# Nanobody mutations at the strands of an ABM domain

An isoleucine in the first strand of the target, an ABM domain-containing protein from Alphaproteobacteria, lies where two loops of a nanobody binder meet. The structures and binding outcomes described here are computational predictions, and none comes from an experiment.

Target sequence: MQQDAVIEWAPFRTKPGVTAEAVIAAADEVQKDFLAHQPGFVSRELLRGGDGEWTDLVVWESRAAVDAAMQKVADDPVCGRYFSLMDMGEHRTAAYSCLGG

Starting nanobody sequence: QVQLQESGGGLVQPGGSLRLSCAASGRTFNILSASWFRQAPGKEREFVATAYYLSGSTFYADSVQGRFTVSRDNAKNTVYLQMNSLKPEDTAVYYCAIAQLLTIGKARLYWGQGTQVTVSS

In silico complex, binder last:
């Protein structure tokens, strides 16, 4: 069986002083405690770019799955801790666009 | 197009081991990840483990961490799930899923038919 799937492409930058180790640990918690429990989640890879640049690459079964997960993100404390590492000025706009479609 | 065939399921006693295989055939290029999911009767399908093809890293659900190992044999286009220290709670149909990258926003997802794992004393 095959189906078309959606890739969520979520680039972000970290706040000054945030270590790569902190980003990796927080991203693992998000995957374990949030993403892995979301209907339609398939896989997530954390990609590291240049200084302080990162991208979450998330495969979902559908746009509806992405939308449903996004409704829960604001109230999830694990996601909140992860987002607290990000420079939300630039990332806020990009993440909203990627997650909203 | 990619076809997936799972195998290796069966009946095993608690504490036992099984190795599941997911053999991929057809146009198996640009694979991002191979994942295992499982579904018990009356429950929603749950994530078990993923192997990432570019980085070579793996990720596991907490419920199987330390007991299950996902691995690949690229020459055979096969992904394995080694399941050790099996518990009755691991009883489920196990599904292999392959995500093939088409473009930045799009993938094609392939599912196998599933293989039954039953852990019973």
């Amino acid at each position: 069986m095959q189906q078309d799937a959606v890739i969520e492409w979520a680039p972000f930058r970290t706040k000054p002083g945030v270590t790569a180790e902190a980003v990796i640990a927080a991203a693992d918690e998000v995957q374990k405690d949030f993403l892995a429990h979301q209907p339609g989640f398939v896989s997530r890879e954390l990609l590291r770019g240049g200084d302080g640049e990162w991208t979450d690459l998330v495969v979902w079964e559908s746009r509806a799955a992405v939308d449903a997960a996004m409704q829960k993100v604001a109230d999830d404390p694990v996601c909140g801790r992860y987002f607290s590492l990000m420079d939300m000025g630039e990332h806020r706009t990009a993440a909203y666009s990627c997650l909203g479609g | 197009q990619v076809q997936l065939q799972e195998s290796g399921g069966g009946l095993v006693q608690p504490g036992g081991s099984l190795r599941l295989s997911c053999a991929a055939s057809g146009r198996t290029f640009n694979i991002l990840s191979a994942s295992w999911f499982r579904q018990a009767p009356g429950k929603e399908r749950e994530f078990v483990a993923t192997a990432y093809y570019l980085s070579g890293s793996t990720f596991y659900a907490d419920s199987v961490q330390g007991r299950f190992t996902v691995s690949r044999d690229n020459a055979k286009n096969t992904v394995y799930l080694q399941m050790n220290s099996l518990k009755p709670e691991d009883t489920a149909v196990y599904y292999c899923a392959i995500a093939q990258l088409l473009t930045i926003g799009k993938a094609r997802l392939y599912w196998g038919q599933g293989t039954q794992v039953t852990v019973s004393s």

Both chains are numbered sequentially, without an antibody scheme. The isoleucine, target I7, contacts CDR1 and CDR3. CDR3 and the adjoining framework form backbone hydrogen bonds with target M1, Q3, A5 and I7. CDR1 also reaches target S43, while CDR2 covers target R44, E45 and the helix bearing Q31 and K32.

Each candidate carries binder mutations and is compared with the template, the best design up to that point.

## L32I and L101F

Together, L32I in CDR1 and L101F in CDR3 make the modelled interaction stronger. Binder I32 keeps leucine's contact with target I7 and adds target V59, while F101 rests against the same isoleucine, which L101 only grazes. Fuller coverage of this hydrophobic patch is a likely explanation, although neither mutation can be credited separately. Both enter the template.

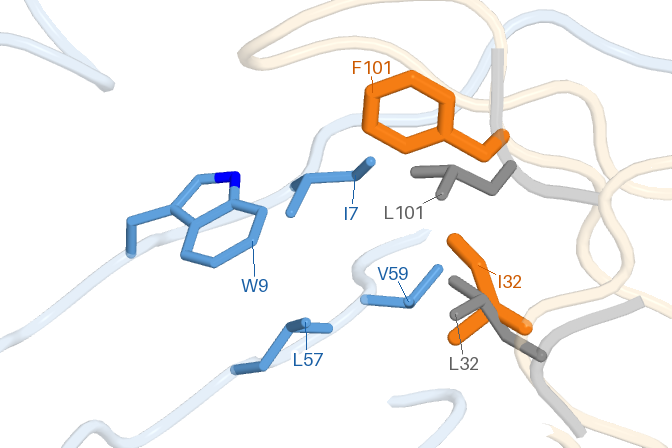
L32I and L101F near target I7, W9, L57 and V59, with old side chains in gray, new ones in orange and target residues in blue. Throughout, dashed lines are the polar contacts of just the one model drawn; the discussion ignores those that don't recur across predictions.

## Y52S

Y52S in CDR2 leaves the modelled interaction about the same. Tyrosine lies against target R44 and E45 and hydrogen-bonds to the R44 backbone, whereas serine bonds to E45. Binder S35, F47 and L54 gain contacts, but S55 loses a backbone hydrogen bond to target E45. These changes may cancel, and the template keeps Y52.

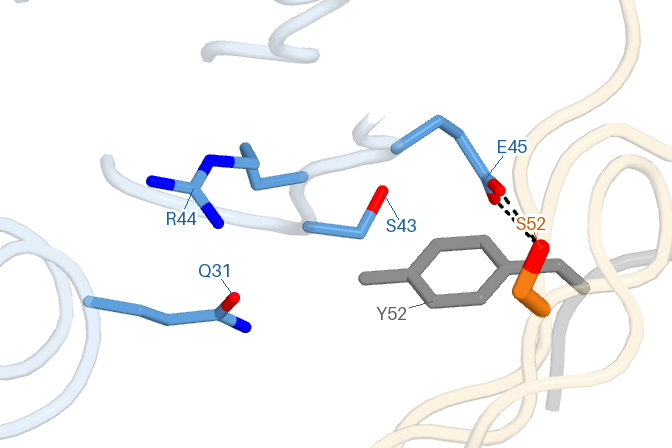
Y52S beside target Q31, S43, R44 and E45.

## Y52F

With Y52F, the predicted interaction is essentially unchanged. Removing the hydroxyl eliminates the hydrogen bond to the target R44 backbone, while the ring contacts target S43 as well as R44 and E45. The added contact may offset the missing bond. The mutation is not retained.

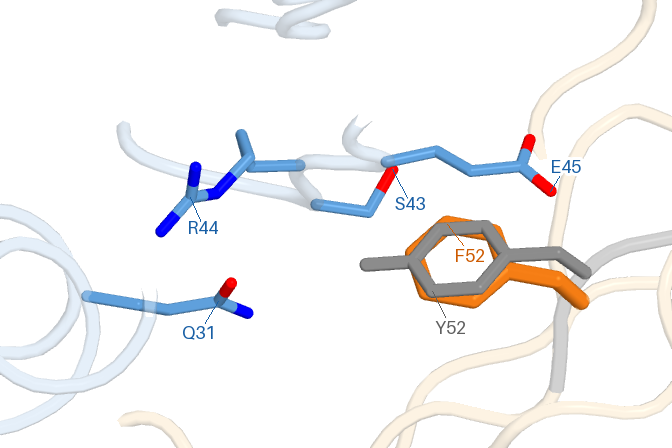
Y52F with target Q31, S43, R44 and E45.

## F59L

The modelled interaction gets weaker with F59L in CDR2. Phenylalanine spans D28, Q31 and K32 on the target helix, but leucine reaches only Q31. Binder D62 also stops resting against target K32, although S55 gains contact with target E45. A branched aliphatic side chain may suit this polar surface less well than a flat ring. F59 stays.

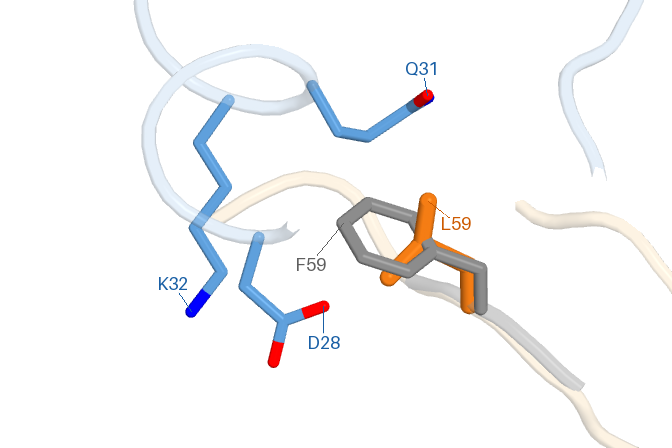
F59L against target D28, Q31 and K32.

## L109S

L109S in CDR3 makes the modelled interaction much weaker. Leucine pairs its backbone with target Q3 and sets its side chain among target Q3, V42 and E61. With serine, the nanobody cannot be placed reliably, which suggests that leucine's nonpolar bulk helps anchor the loop. The candidate is dropped.

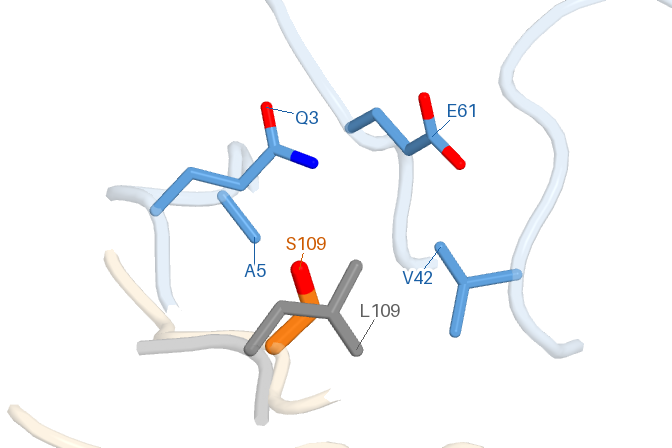
L109S near target Q3, A5, V42 and E61.

## Y52N

Y52N in CDR2 makes the modelled interaction stronger. Asparagine gives up tyrosine's packing against target R44 but preserves the hydrogen bond to its backbone and the contact with E45. Binder S35 now bonds to the target V42 backbone, F47 meets target F41, and the L54 backbone bonds to target E45.

A smaller side chain may let these residues settle closer. Serine brings similar gains but loses the R44 bond, so the advantage plausibly comes from combining compactness with that bond. N52 joins the template.

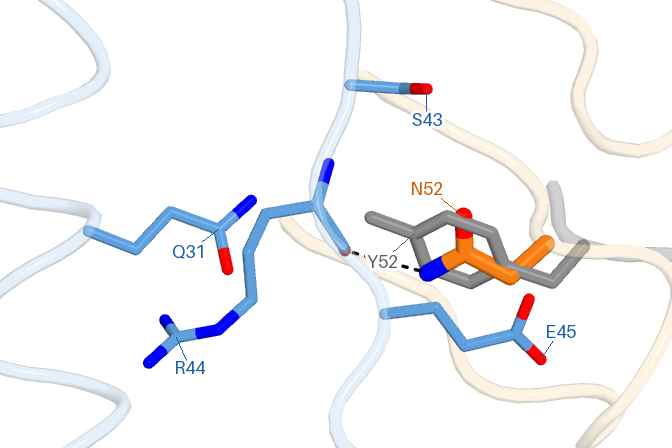
Y52N alongside target Q31, S43, R44 and E45.

## G105F

G105F in CDR3 has no clear effect on predicted binding. The backbone hydrogen bond with target I7 persists, and the new ring reaches target W9, as do binder F101 and the I104 backbone. The contacts do not explain why these additions bring no benefit. The template keeps glycine.

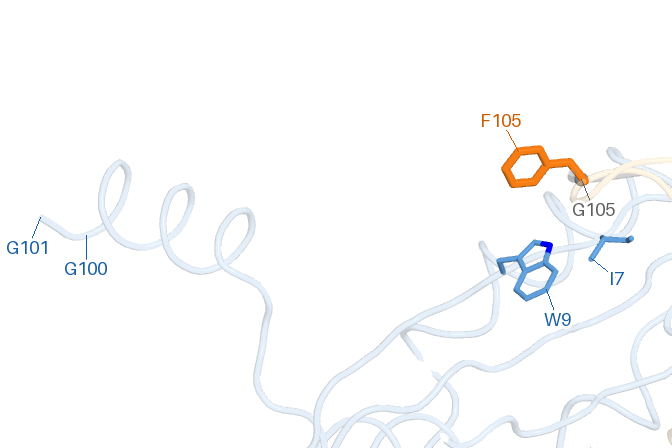
G105F with target I7, W9, G100 and G101.

## Y110N

The modelled interaction holds steady with Y110N in CDR3. A hydrogen bond to target Q2 replaces the ring's contact with that residue. This flexible, polar glutamine appears to accept either kind of partner. Y110 remains in place.

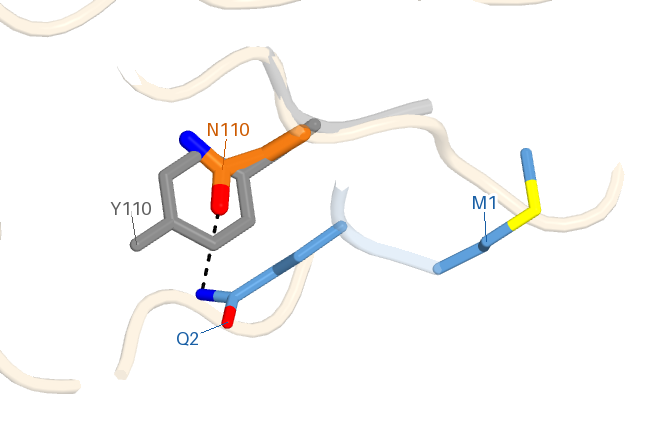
Y110N next to target M1 and Q2.

## T50W

T50W in CDR2 greatly weakens the modelled interaction. Threonine only skims target V42 and S43, whereas tryptophan contacts target Q31, F41, S43 and R44 and bonds to the R44 backbone. Binder D62 also ceases to lie near the similarly charged target D33.

These seemingly favorable changes do not account for the result. One possibility is that the large indole fits only by disturbing the surrounding interface. The template retains T50.

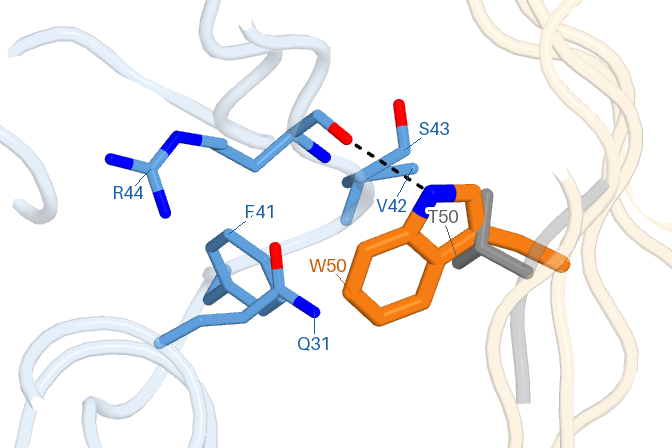
T50W among target Q31, F41, V42, S43 and R44.

## R108M

After R108M in CDR3, predicted binding is about as strong as before. Methionine loses arginine's salt bridge to target D4, keeps contact with target Q2 and adds Q3. The salt bridge therefore seems replaceable by contact from a long, neutral side chain. The mutation is not carried forward.

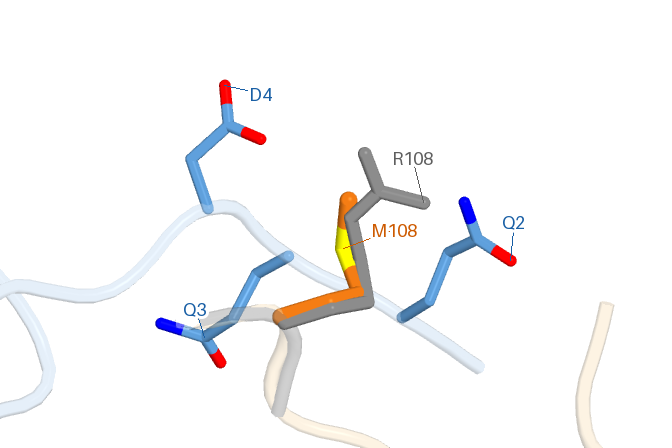
R108M beside target Q2, Q3 and D4.

## K106Y

K106Y in CDR3 makes little difference to the modelled interaction. Lysine lies against target G101, while tyrosine makes only glancing contact with target A5, I7 and R63. Neither side chain appears to contribute much, and the template is unchanged.

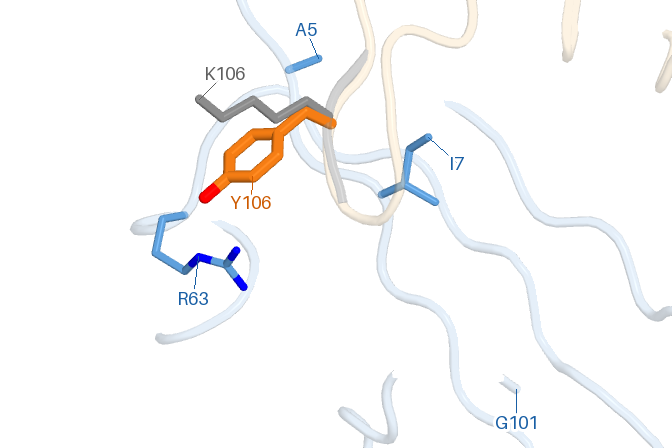
K106Y near target A5, I7, R63 and G101.

## L109F

The modelled interaction becomes far weaker with L109F in CDR3. Leucine's backbone bond to target Q3 and its fit against Q3 and V42 give way to a complex with no dependable geometry. Because phenylalanine is also nonpolar, the position probably demands a particular size and shape as well as hydrophobicity. L109 stays.

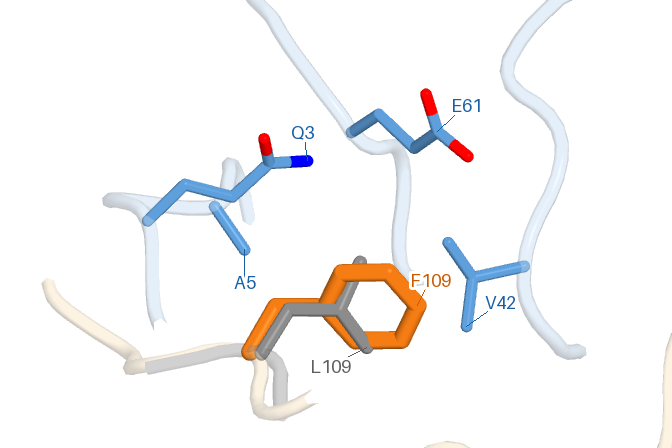
L109F with target Q3, A5, V42 and E61.

## I32V and S57Y

Combining I32V in CDR1 with S57Y in CDR2 weakens the modelled interaction. Isoleucine sits against target I7, but the shorter valine only brushes target I7, E45 and V59. Binder S57 has marginal contact with target E45, and Y57 finds no consistent partner. Looser hydrophobic packing is a plausible cause, but the mutations are not tested apart. Neither is kept.

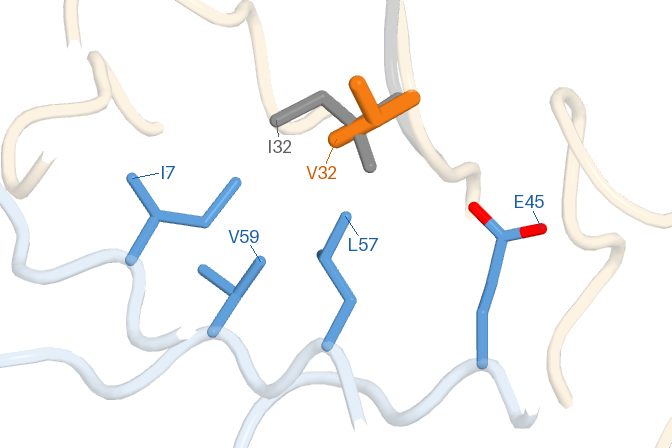
I32V near target I7, E45, L57 and V59.

## L54F

L54F in CDR2 leaves predicted binding at a similar level. Leucine contacts target E45 and L47 and bonds to E45 through its backbone. Phenylalanine contacts target E45 and L57 without that bond, and binder D62 loses its salt bridge to target K32. The larger nonpolar surface may compensate for these losses. The template keeps L54.

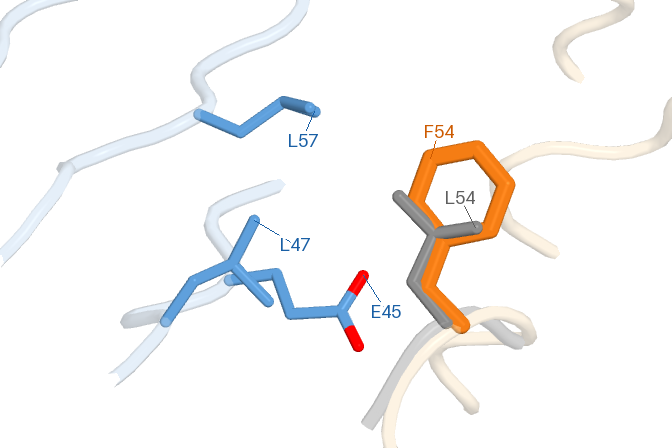
L54F alongside target E45, L47 and L57.

## L109D

With L109D in CDR3, the modelled interaction is much weaker. Leucine fits against target Q3 and V42, whereas the aspartate candidate yields no trustworthy arrangement of the chains. Burying a carboxylate beside a valine, near the acidic target E61, is likely to be costly. The candidate is set aside.

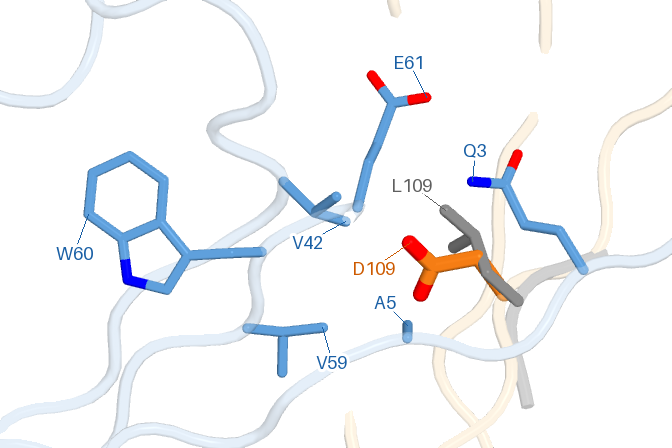
L109D overlaid on the template's pose, with target Q3, A5, V42, V59, W60 and E61.

## F59H

F59H in CDR2 strengthens the modelled interaction. Phenylalanine contacts target Q31 and K32 in the template, and histidine keeps only Q31. Leucine also contacts only Q31 yet has the opposite effect, so this contact does not explain the gain. A ring that is both flat and polar may better match the helix surface. H59 enters the template.

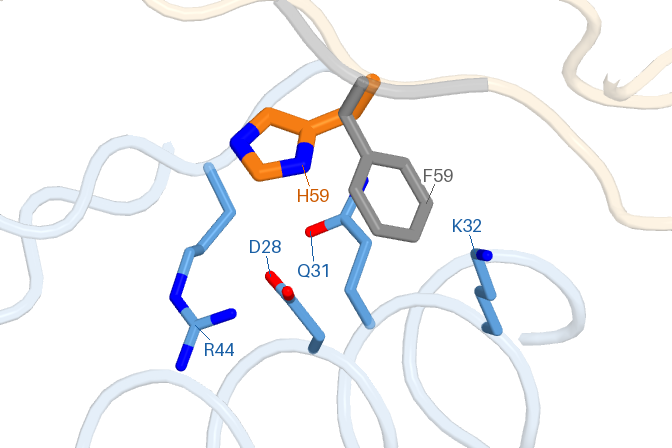
F59H with target D28, Q31, K32 and R44.

## N52Y

The CDR2 reversion N52Y makes the modelled interaction far weaker. Tyrosine retains the bond to the target R44 backbone and extends its contacts from target E45 to S43 and R44. However, binder L54 loses both its backbone bond and its packing with target E45, and binder Q1 loses a bond to target Q2. This supports the inference that a ring here keeps neighboring residues from seating closely. N52 is retained.

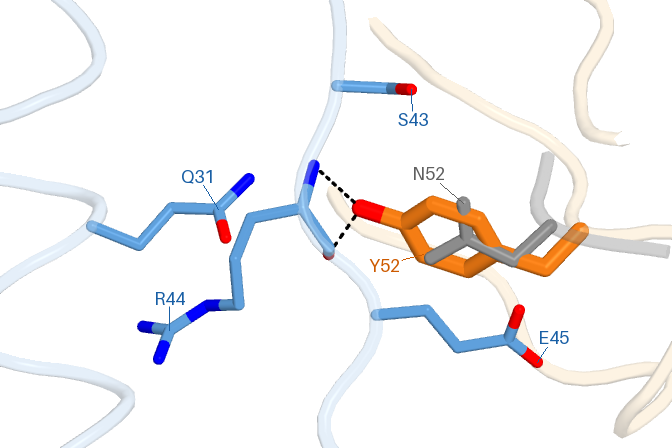
N52Y beside target Q31, S43, R44 and E45.

## S33Y

S33Y in CDR1 sharply weakens the modelled interaction. Serine hydrogen-bonds to target S43, while with tyrosine the nanobody's placement is too uncertain to assign contacts. The chains probably approach too closely here to admit an aromatic ring. The template keeps S33.

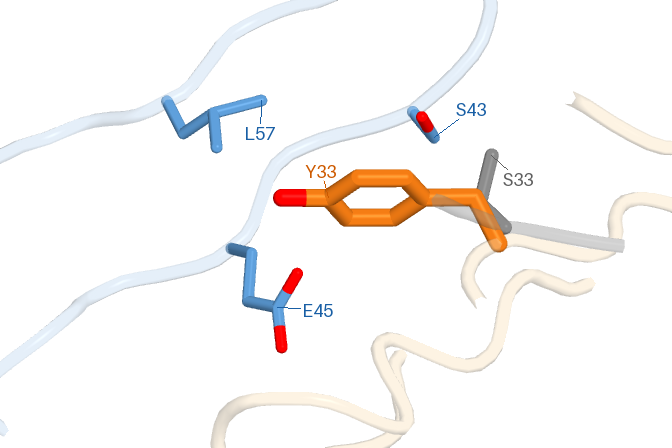
S33Y overlaid on the template's pose, with target S43, E45 and L57.

## L32I, Y52N, F59H and L101F combined

The best design carries L32I, Y52N, F59H and L101F. Its modelled interaction is much stronger than that of the starting nanobody, and its interface is predicted with confidence.

Final nanobody sequence: QVQLQESGGGLVQPGGSLRLSCAASGRTFNIISASWFRQAPGKEREFVATANYLSGSTHYADSVQGRFTVSRDNAKNTVYLQMNSLKPEDTAVYYCAIAQFLTIGKARLYWGQGTQVTVSS

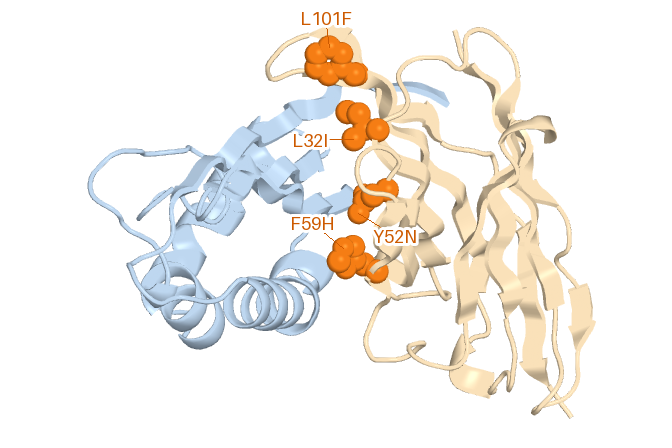
The whole final complex, with the target in pale blue, the binder in pale orange and side chains that differ from the start as orange spheres.

The predictions favor a binder whose backbone pairs with the target's first strand through positions 105, 107, 109 and 111. They favor leucine at 109 against target Q3 and V42, and the nonpolar pair I32 and F101 over target I7 and V59. On the polar side of the site, they prefer a small serine at 33 bonding to target S43, a compact asparagine at 52 bonding to the target R44 backbone, and histidine at 59 against target Q31.

Binder positions 54, 105, 106, 108 and 110 each tolerate the replacement tried, without a predicted gain. The changes to avoid are polar, charged or aromatic replacements for L109, leucine at 59, the I32V and S57Y pairing, and bulky rings at 33, 50 or 52, even where a ring would touch more of the target.